# Tuning a nanobody against a DUF1844 protein

The target is a DUF1844 domain-containing protein from Verrucomicrobiota: MAEVQKDTIGSREDTLRFLDLVGLFSTQGMMALGKLANPATGKAEKNLAAAQLFIDMLDMLERKTRNNLTADEAKVLRSALTDLRLMFVEESKASTEPSKSEAQETGTNETKVRFQKKYD

The starting nanobody, numbered sequentially along its chain: QVQLVESGGGSVQAGGSLRLSCAASGYVVVIDALGWFRQAPGKEREGVAALRRGDGRTYYADSVKGRFTVSLDNAKNTVYLQMNSLKPEDTALYYCAASYIASDRPLDPSSYDYWGQGTQVTVSA

Modelled complex:
């Protein structure tokens, strides 16, 4: 199998800008999931409707760029989507069972641990 | 966009130790490569240590192997360089660097797109 250099779809600058865009939407998704503080307010506020919109935007980006990304670009985008979808499910459960889940959940790091493990 | 801020530099006598920190902010979730570089006056910037976030692999220049250790605290998005048994030839401005994509040349400065301002390490004889 011939291995073509994975940066043939434009300049390094374009790869950087694409991944900046993925990073922007991922960061906005994380803020909407309550996982990062909003720099303007200093607060981490959960808004699941907004989180779903940022996930949907990344999902649309994946579909519209399919077969036009380097392997590395596709991996970063796919990994971001996987992580956000997992966290969305966990935060959706926490929102529907707030008192019981908070009282029982001492393993507050399960999504965080899975995220770290995925990159390791 | 990723911002990197180094700290922990200073002056130390030969044989001493220092720990450098590099706090990353911005789109840190998508960073896969982190590295430490240094530049002495009149010399080119050279790779010291690097870490691939995805599999945790670490890389070291031969000149620092066994003395320096790179590590990452994912919860704080902070990469560390523990420098032991310091020598005068370790005197340099130390830079933290990051990339969204890990390279097969992790100690090459061209593999990195984001850079900190540097922190000075001075090792006296």
């Amino acid at each position: 199998m011939a291995e073509v250099q994975k940066d043939t779809i434009g300049s390094r600058e374009d790869t950087l800008r694409f991944l900046d865009l993925v990073g922007l939407f991922s960061t906005q998704g994380m803020m909407a999931l309550g996982k990062l503080a909003n720099p303007a307010t200093g607060k981490a506020e959960k808004n699941l409707a907004a989180a779903q919109l940022f996930i949907d935007m990344l999902d649309m980006l994946e579909r519209k760029t399919r077969n036009n990304l380097t392997a590395d670009e596709a991996k970063v985008l796919r990994s971001a989507l996987t992580d956000l979808r997992l966290m969305f499910v966990e935060e959706s459960k926490a929102s529907t069972e707030p008192s019981k889940s908070e009282a029982q959940e001492t393993g507050t790091n399960e999504t965080k641990v899975r995220f770290q493990k995925k990159y390791d | 966009q990723v911002q990197l801020v180094e700290s922990g530099g200073g002056s130390v006598q030969a044989g001493g130790s220092l720990r450098l920190s590099c706090a990353a902010s911005g789109y840190v979730v998508v960073i896969d490569a982190l590295g430490w570089f240094r530049q002495a006056p009149g010399k080119e910037r050279e790779g010291v240590a690097a870490l691939r976030r995805g599999d945790g692999r670490t890389y070291y220049a031969d000149s620092v192997k066994g003395r320096f250790t790179v590590s990452l605290d994912n919860a704080k998005n902070t990469v560390y360089l523990q420098m032991n048994s310091l020598k005068p030839e370790d005197t340099a401005l130390y830079y933290c660097a990051a990339s969204y994509i890990a390279s097969d040349r992790p100690l090459d400065p061209s593999s990195y797109d984001y850079w900190g301002q540097g922190t000075q390490v001075t090792v006296s004889a």

Every structure here, and every verdict on binding, comes from a prediction rather than a measurement.

## Trial 1: R53->P/S111->L

Making R53->P in CDR2 and S111->L in CDR3 left the prediction about level, so the starting design stayed. The binder's R53 had only grazed target F115, and in a shifted pose the proline grazed target V113. Serine and leucine at 111 both just brushed target R12. Neither position had much hold on the target before or after.

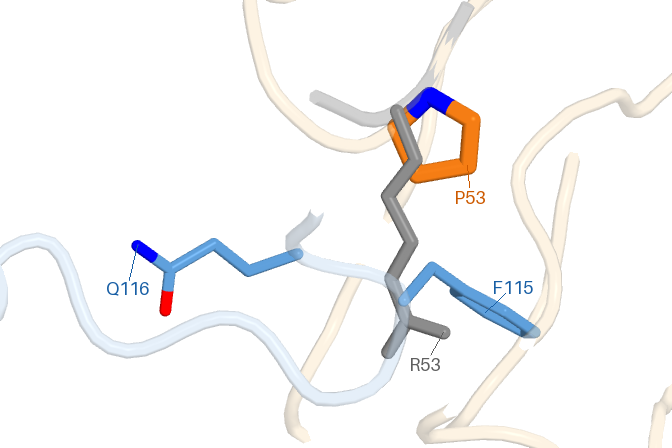
R53->P near target F115 and Q116, with the old binder laid onto the new pose, the old side chain gray, the new one orange and target residues blue. Each close-up shows one of several predicted models, with close polar atoms joined by dashes; the discussion ignores those that don't recur across predictions.

## Trial 2: R53->F/D113->R

With R53->F and D113->R, the design fell far behind in the prediction and was dropped. The binder's D113, in CDR3, had formed a salt bridge with target R12 and rested against L16. The variant had no reliable pose to inspect. Placing a positive charge beside R12 is the likely problem, though its effect cannot be separated from that of F53.

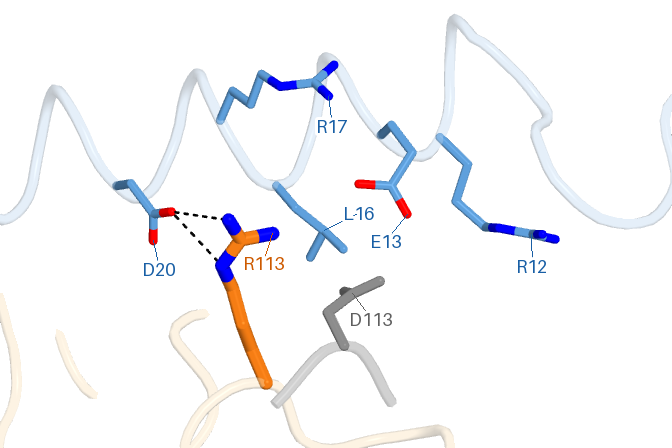
D113->R with target R12, E13, L16, R17 and D20.

## Trial 3: I101->L

The CDR3 change I101->L ranked lower and was not kept. Isoleucine had packed against target L19 and D72, while the leucine variant could not be placed with confidence. The two side chains are equally large and similarly greasy but branch at different carbons, so shape may matter here.

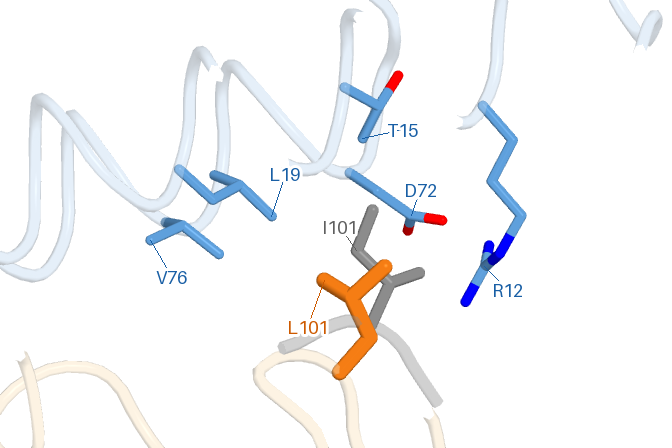
I101->L with target R12, T15, L19, D72 and V76.

## Trial 4: V30->I/G54->S

Together, V30->I in CDR1 and G54->S in CDR2 came out ahead in the prediction, giving a new best design so far. The binder's V30 had sat against target G23 and V76. Isoleucine kept that footing and reached L19 and V22 too, a plausible benefit of an extra carbon on a hydrophobic patch. Position 54 had no lasting contact as glycine or serine. That points toward I30, although the changes were only tested as a pair.

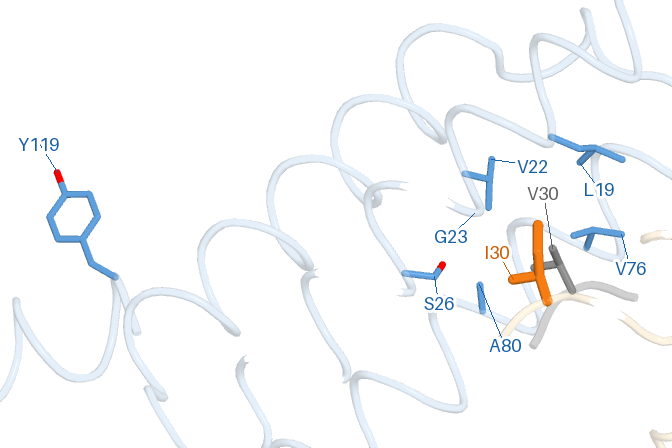
V30->I with target L19, V22, G23, S26, V76, A80 and Y119.

## Trial 5: Y27->G

Y27->G, in CDR1, ranked higher and was carried forward. The tyrosine had lain across target D20, G23 and L24, whereas glycine only skimmed G23, L24 and T27. The binder's Q1 also lost its backbone hydrogen bond to D20. These thinner contacts do not explain the gain. Perhaps removing the ring and freeing the backbone let the loop settle more comfortably against the helix.

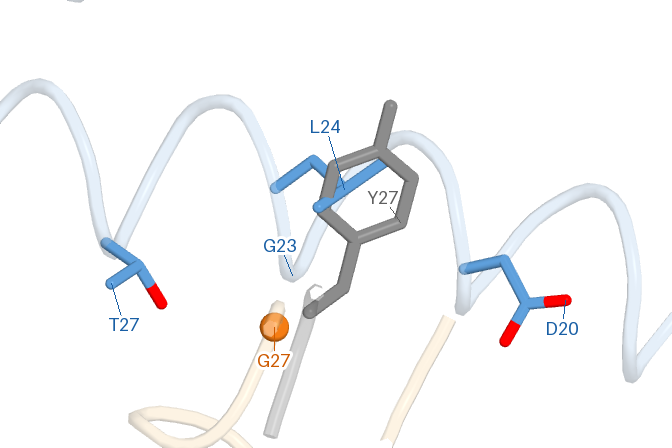
Y27->G with target D20, G23, L24 and T27.

## Trial 6: Y100->W

Changing CDR3 with Y100->W put the design far behind the best design so far, and it was discarded. Tyrosine had packed on target L19 and D20 and hydrogen-bonded to D20. Tryptophan kept the packing without the bond. The pose moved, and the binder's I30 and I101 both came away from L19, suggesting that the larger ring disturbed the fit of its neighbors.

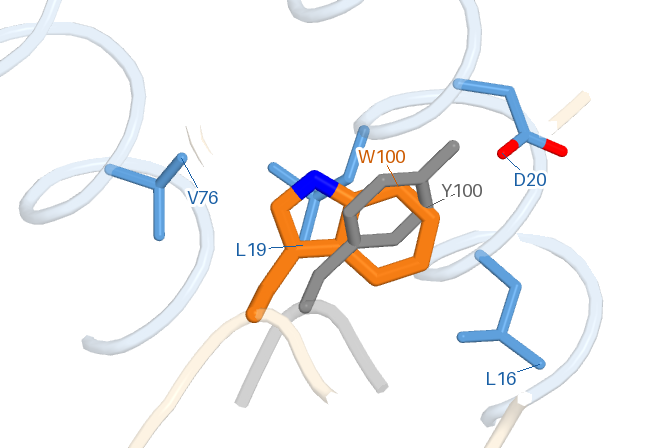
Y100->W with target L16, L19, D20 and V76.

## Trial 7: G26->Q

The prediction ranked G26->Q, in CDR1, lower, so glycine stayed. It had made only glancing contact with target L24 and T27. Glutamine packed on L24, and the binder's G27 gained a backbone hydrogen bond to target T27. The contacts therefore leave the setback unexplained, though the loop may benefit from glycine's flexibility.

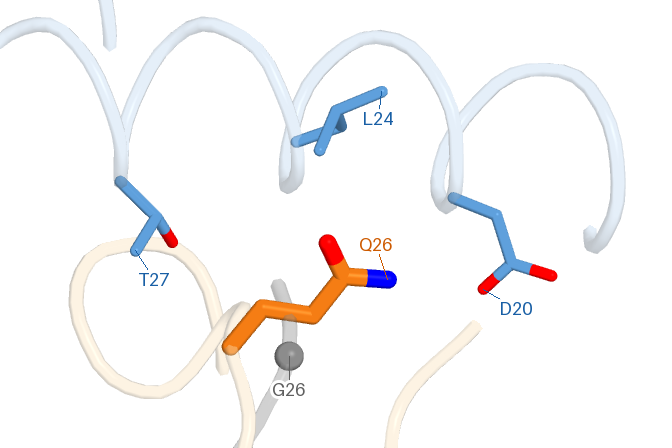
G26->Q with target D20, L24 and T27.

## Trial 8: Y114->L

Y114->L, at the end of CDR3, ranked far lower and was set aside. The tyrosine had donated a hydrogen bond to target D20. Leucine, whose side chain has no donor, found no consistent contact, and the pose shifted. A short hydrocarbon seems a poor substitute for a ring that carries a hydroxyl out to the aspartate.

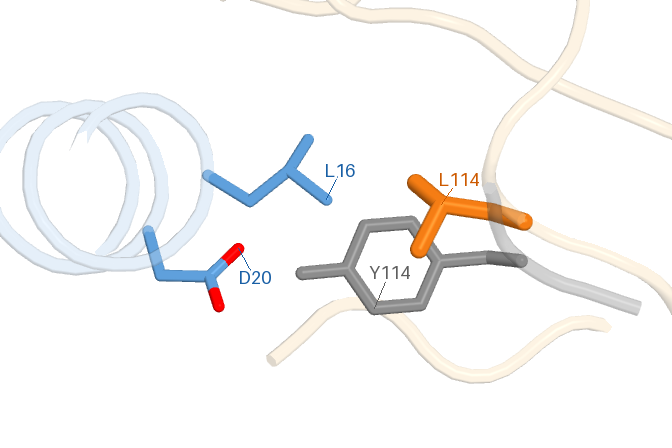
Y114->L with target L16 and D20.

## Trial 9: Y100->S

With Y100->S, the design came out far behind in the prediction, and tyrosine was retained. Serine only brushed target L19 and V76, giving up both the packing on L19 and D20 and the hydrogen bond to D20. The binder's Y114 leaned onto D20 in the altered pose, without making up the loss. Serine has a hydroxyl too, but apparently lacks the reach and bulk needed here.

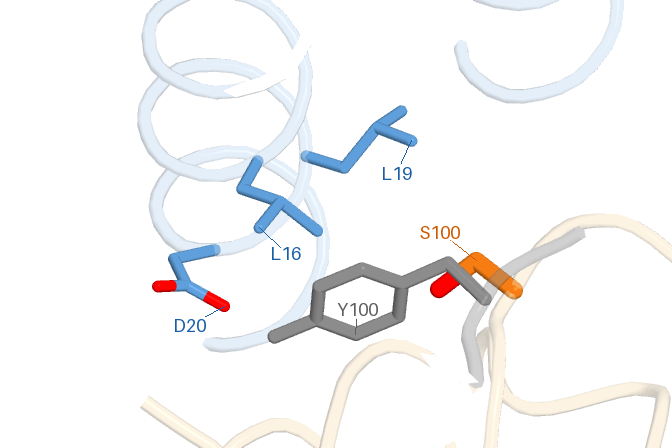
Y100->S with target L16, L19 and D20.

## Trial 10: I30->A

Trimming CDR1 with I30->A ranked lower and went no further. Where isoleucine had covered target L19, V22, G23 and V76, alanine made only light contact with G23 and V76. This single change supports the idea that position 30 needs enough hydrophobic bulk to fill the patch.

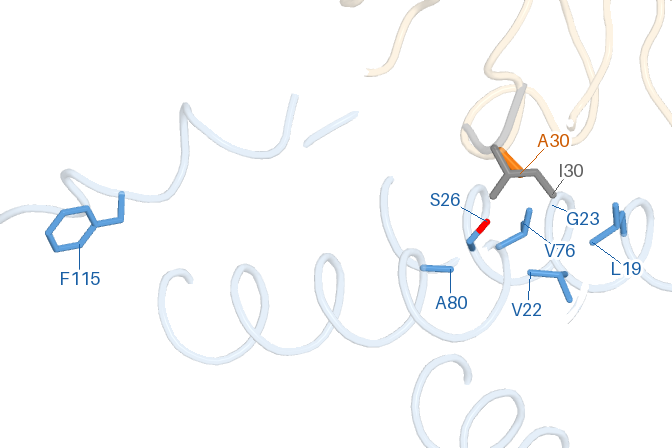
I30->A with target L19, V22, G23, S26, V76, A80 and F115.

## Trial 11: Y100->F

Y100->F fell behind the best design so far and was not adopted. Phenylalanine still packed on target L19 and D20, but without a hydroxyl it could not hydrogen-bond to D20. The binder's Y114 lost its bond to D20 as well, while Q1 regained its backbone bond there. The setback was milder than with tryptophan or serine, suggesting that both ring size and the hydroxyl contribute.

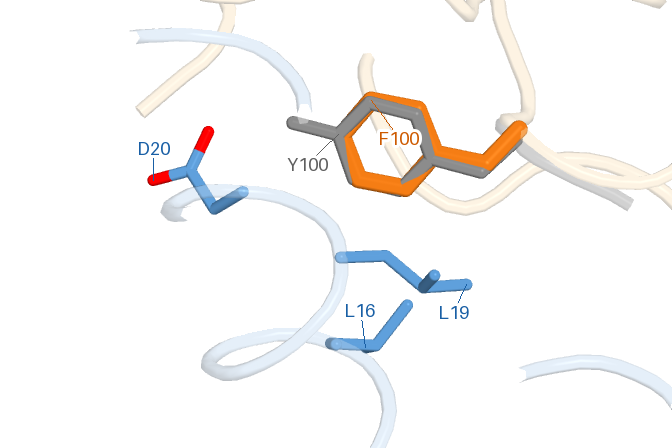
Y100->F with target L16, L19 and D20.

## Trial 12: V29->Y

V29->Y, in CDR1, came out ahead in the prediction and became the best design so far. The binder's V29, which had lain against target F115 at the start, by now packed on target S26, T27 and M30, with a backbone hydrogen bond to T27. Tyrosine preserved all of this and extended to D83, packing against it and forming a hydrogen bond. The pose adjusted, and the binder's Q1 again bonded to D20 through its backbone. The likely advantage is a ring long enough to deliver a donor to another aspartate.

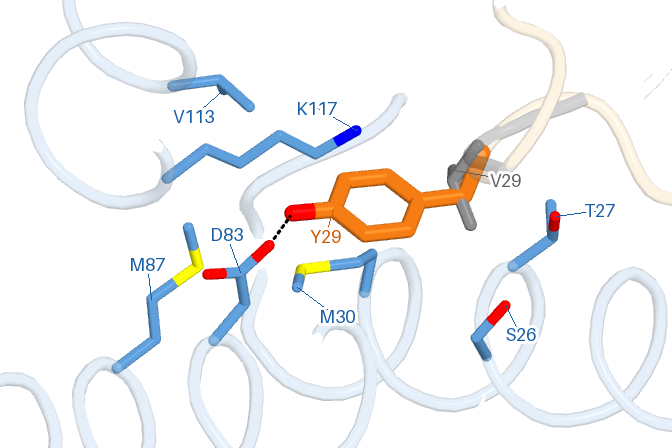
V29->Y with target S26, T27, M30, D83, M87, V113 and K117.

## Trial 13: D55->E/S110->E

The pair D55->E in CDR2 and S110->E in CDR3 ranked about even, leaving the best design so far unchanged. Position 55 stayed clear of the target with either acid. The binder's S110 had no regular contact, and glutamate only grazed target R12. The opposite charges formed no salt bridge, which fits the flat result.

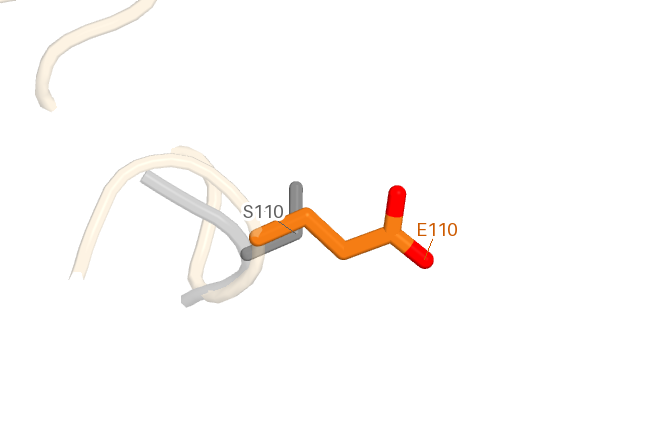
S110->E, with no target residue close enough to be drawn.

## Trial 14: V28->F

In CDR1, V28->F ranked lower, so valine remained. Both residues hydrogen-bonded to target T27 through the backbone, and the ring added no packing. The binder's Q1 lost its backbone bond to D20, but that is a weak explanation, since the same loss accompanied a gain in trial 5.

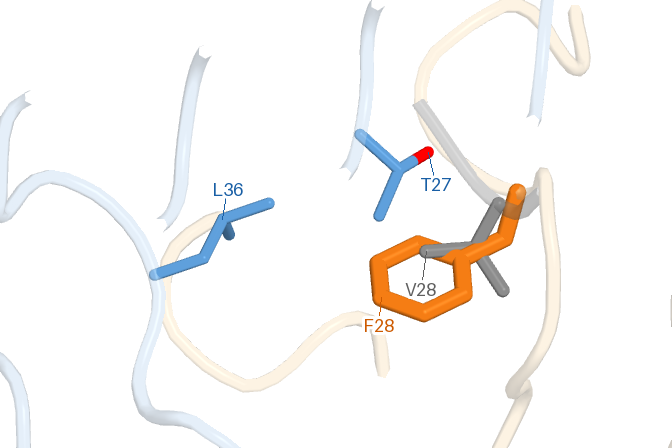
V28->F with target T27 and L36.

## Trial 15: Y29->N

Y29->N landed far behind in the prediction and was rejected. Asparagine hydrogen-bonded to target S26 and T27, including the T27 backbone, and still packed on S26. However, it lost tyrosine's packing on T27, M30 and D83, along with the bond to D83. The binder's Q1 also let go of D20. Nearby polar bonds apparently could not replace the ring's broad surface and reach.

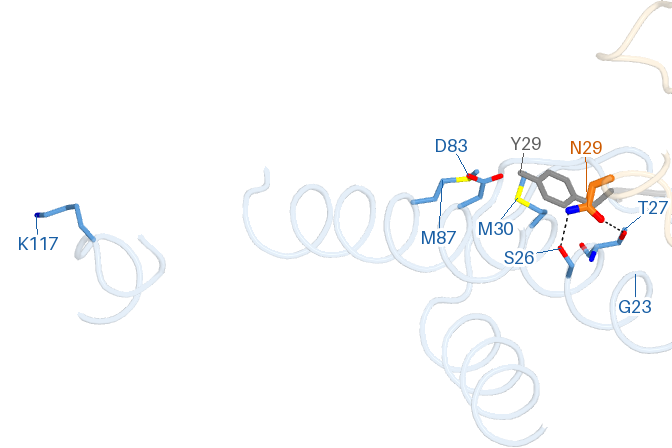
Y29->N with target G23, S26, T27, M30, D83, M87 and K117.

## What this target wants from a binder

The best design overall came from trial 12 and carries Y27->G/V29->Y/V30->I/G54->S. It ranked far higher than the start, with a confidently predicted interface.

Its sequence: QVQLVESGGGSVQAGGSLRLSCAASGGVYIIDALGWFRQAPGKEREGVAALRRSDGRTYYADSVKGRFTVSLDNAKNTVYLQMNSLKPEDTALYYCAASYIASDRPLDPSSYDYWGQGTQVTVSA

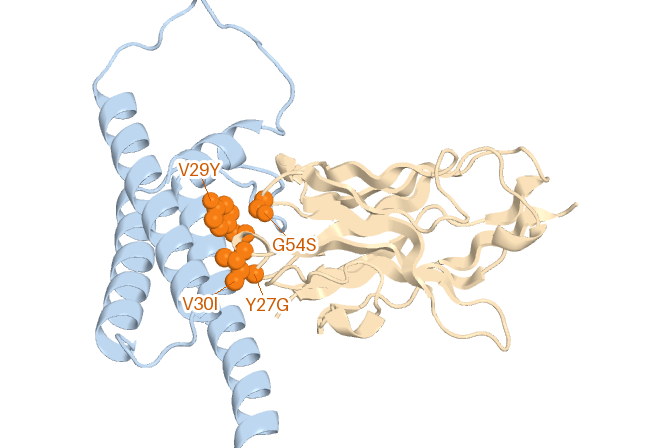
The whole final complex, with the target pale blue, the binder pale orange and side chains that differ from the start shown as orange spheres.

The predictions favor a binder that grips the target's helices with CDR1 and CDR3, covering hydrophobic surface and offering hydroxyls to the aspartates. In CDR1, that means tyrosine at 29 to span target S26, T27 and M30 and reach D83, and isoleucine at 30 to fill the patch of L19, V22, G23 and V76. Glycine was preferred at binder positions 26 and 27, and valine at 28, where the backbone meets target T27.

In CDR3, the predictions favor tyrosines at 100 and 114, both hydrogen-bonded to target D20, and isoleucine at 101 against L19 and D72. Aspartate at 113 complements target R12, though it was only changed as part of a pair. The CDR2 positions tried had little or no contact with the target.

The predictions argue against replacing the tyrosines at 29, 100 and 114, shrinking position 30, swapping isoleucine for leucine at 101, adding bulk at 26 through 28 and, more tentatively, putting a positive charge opposite target R12.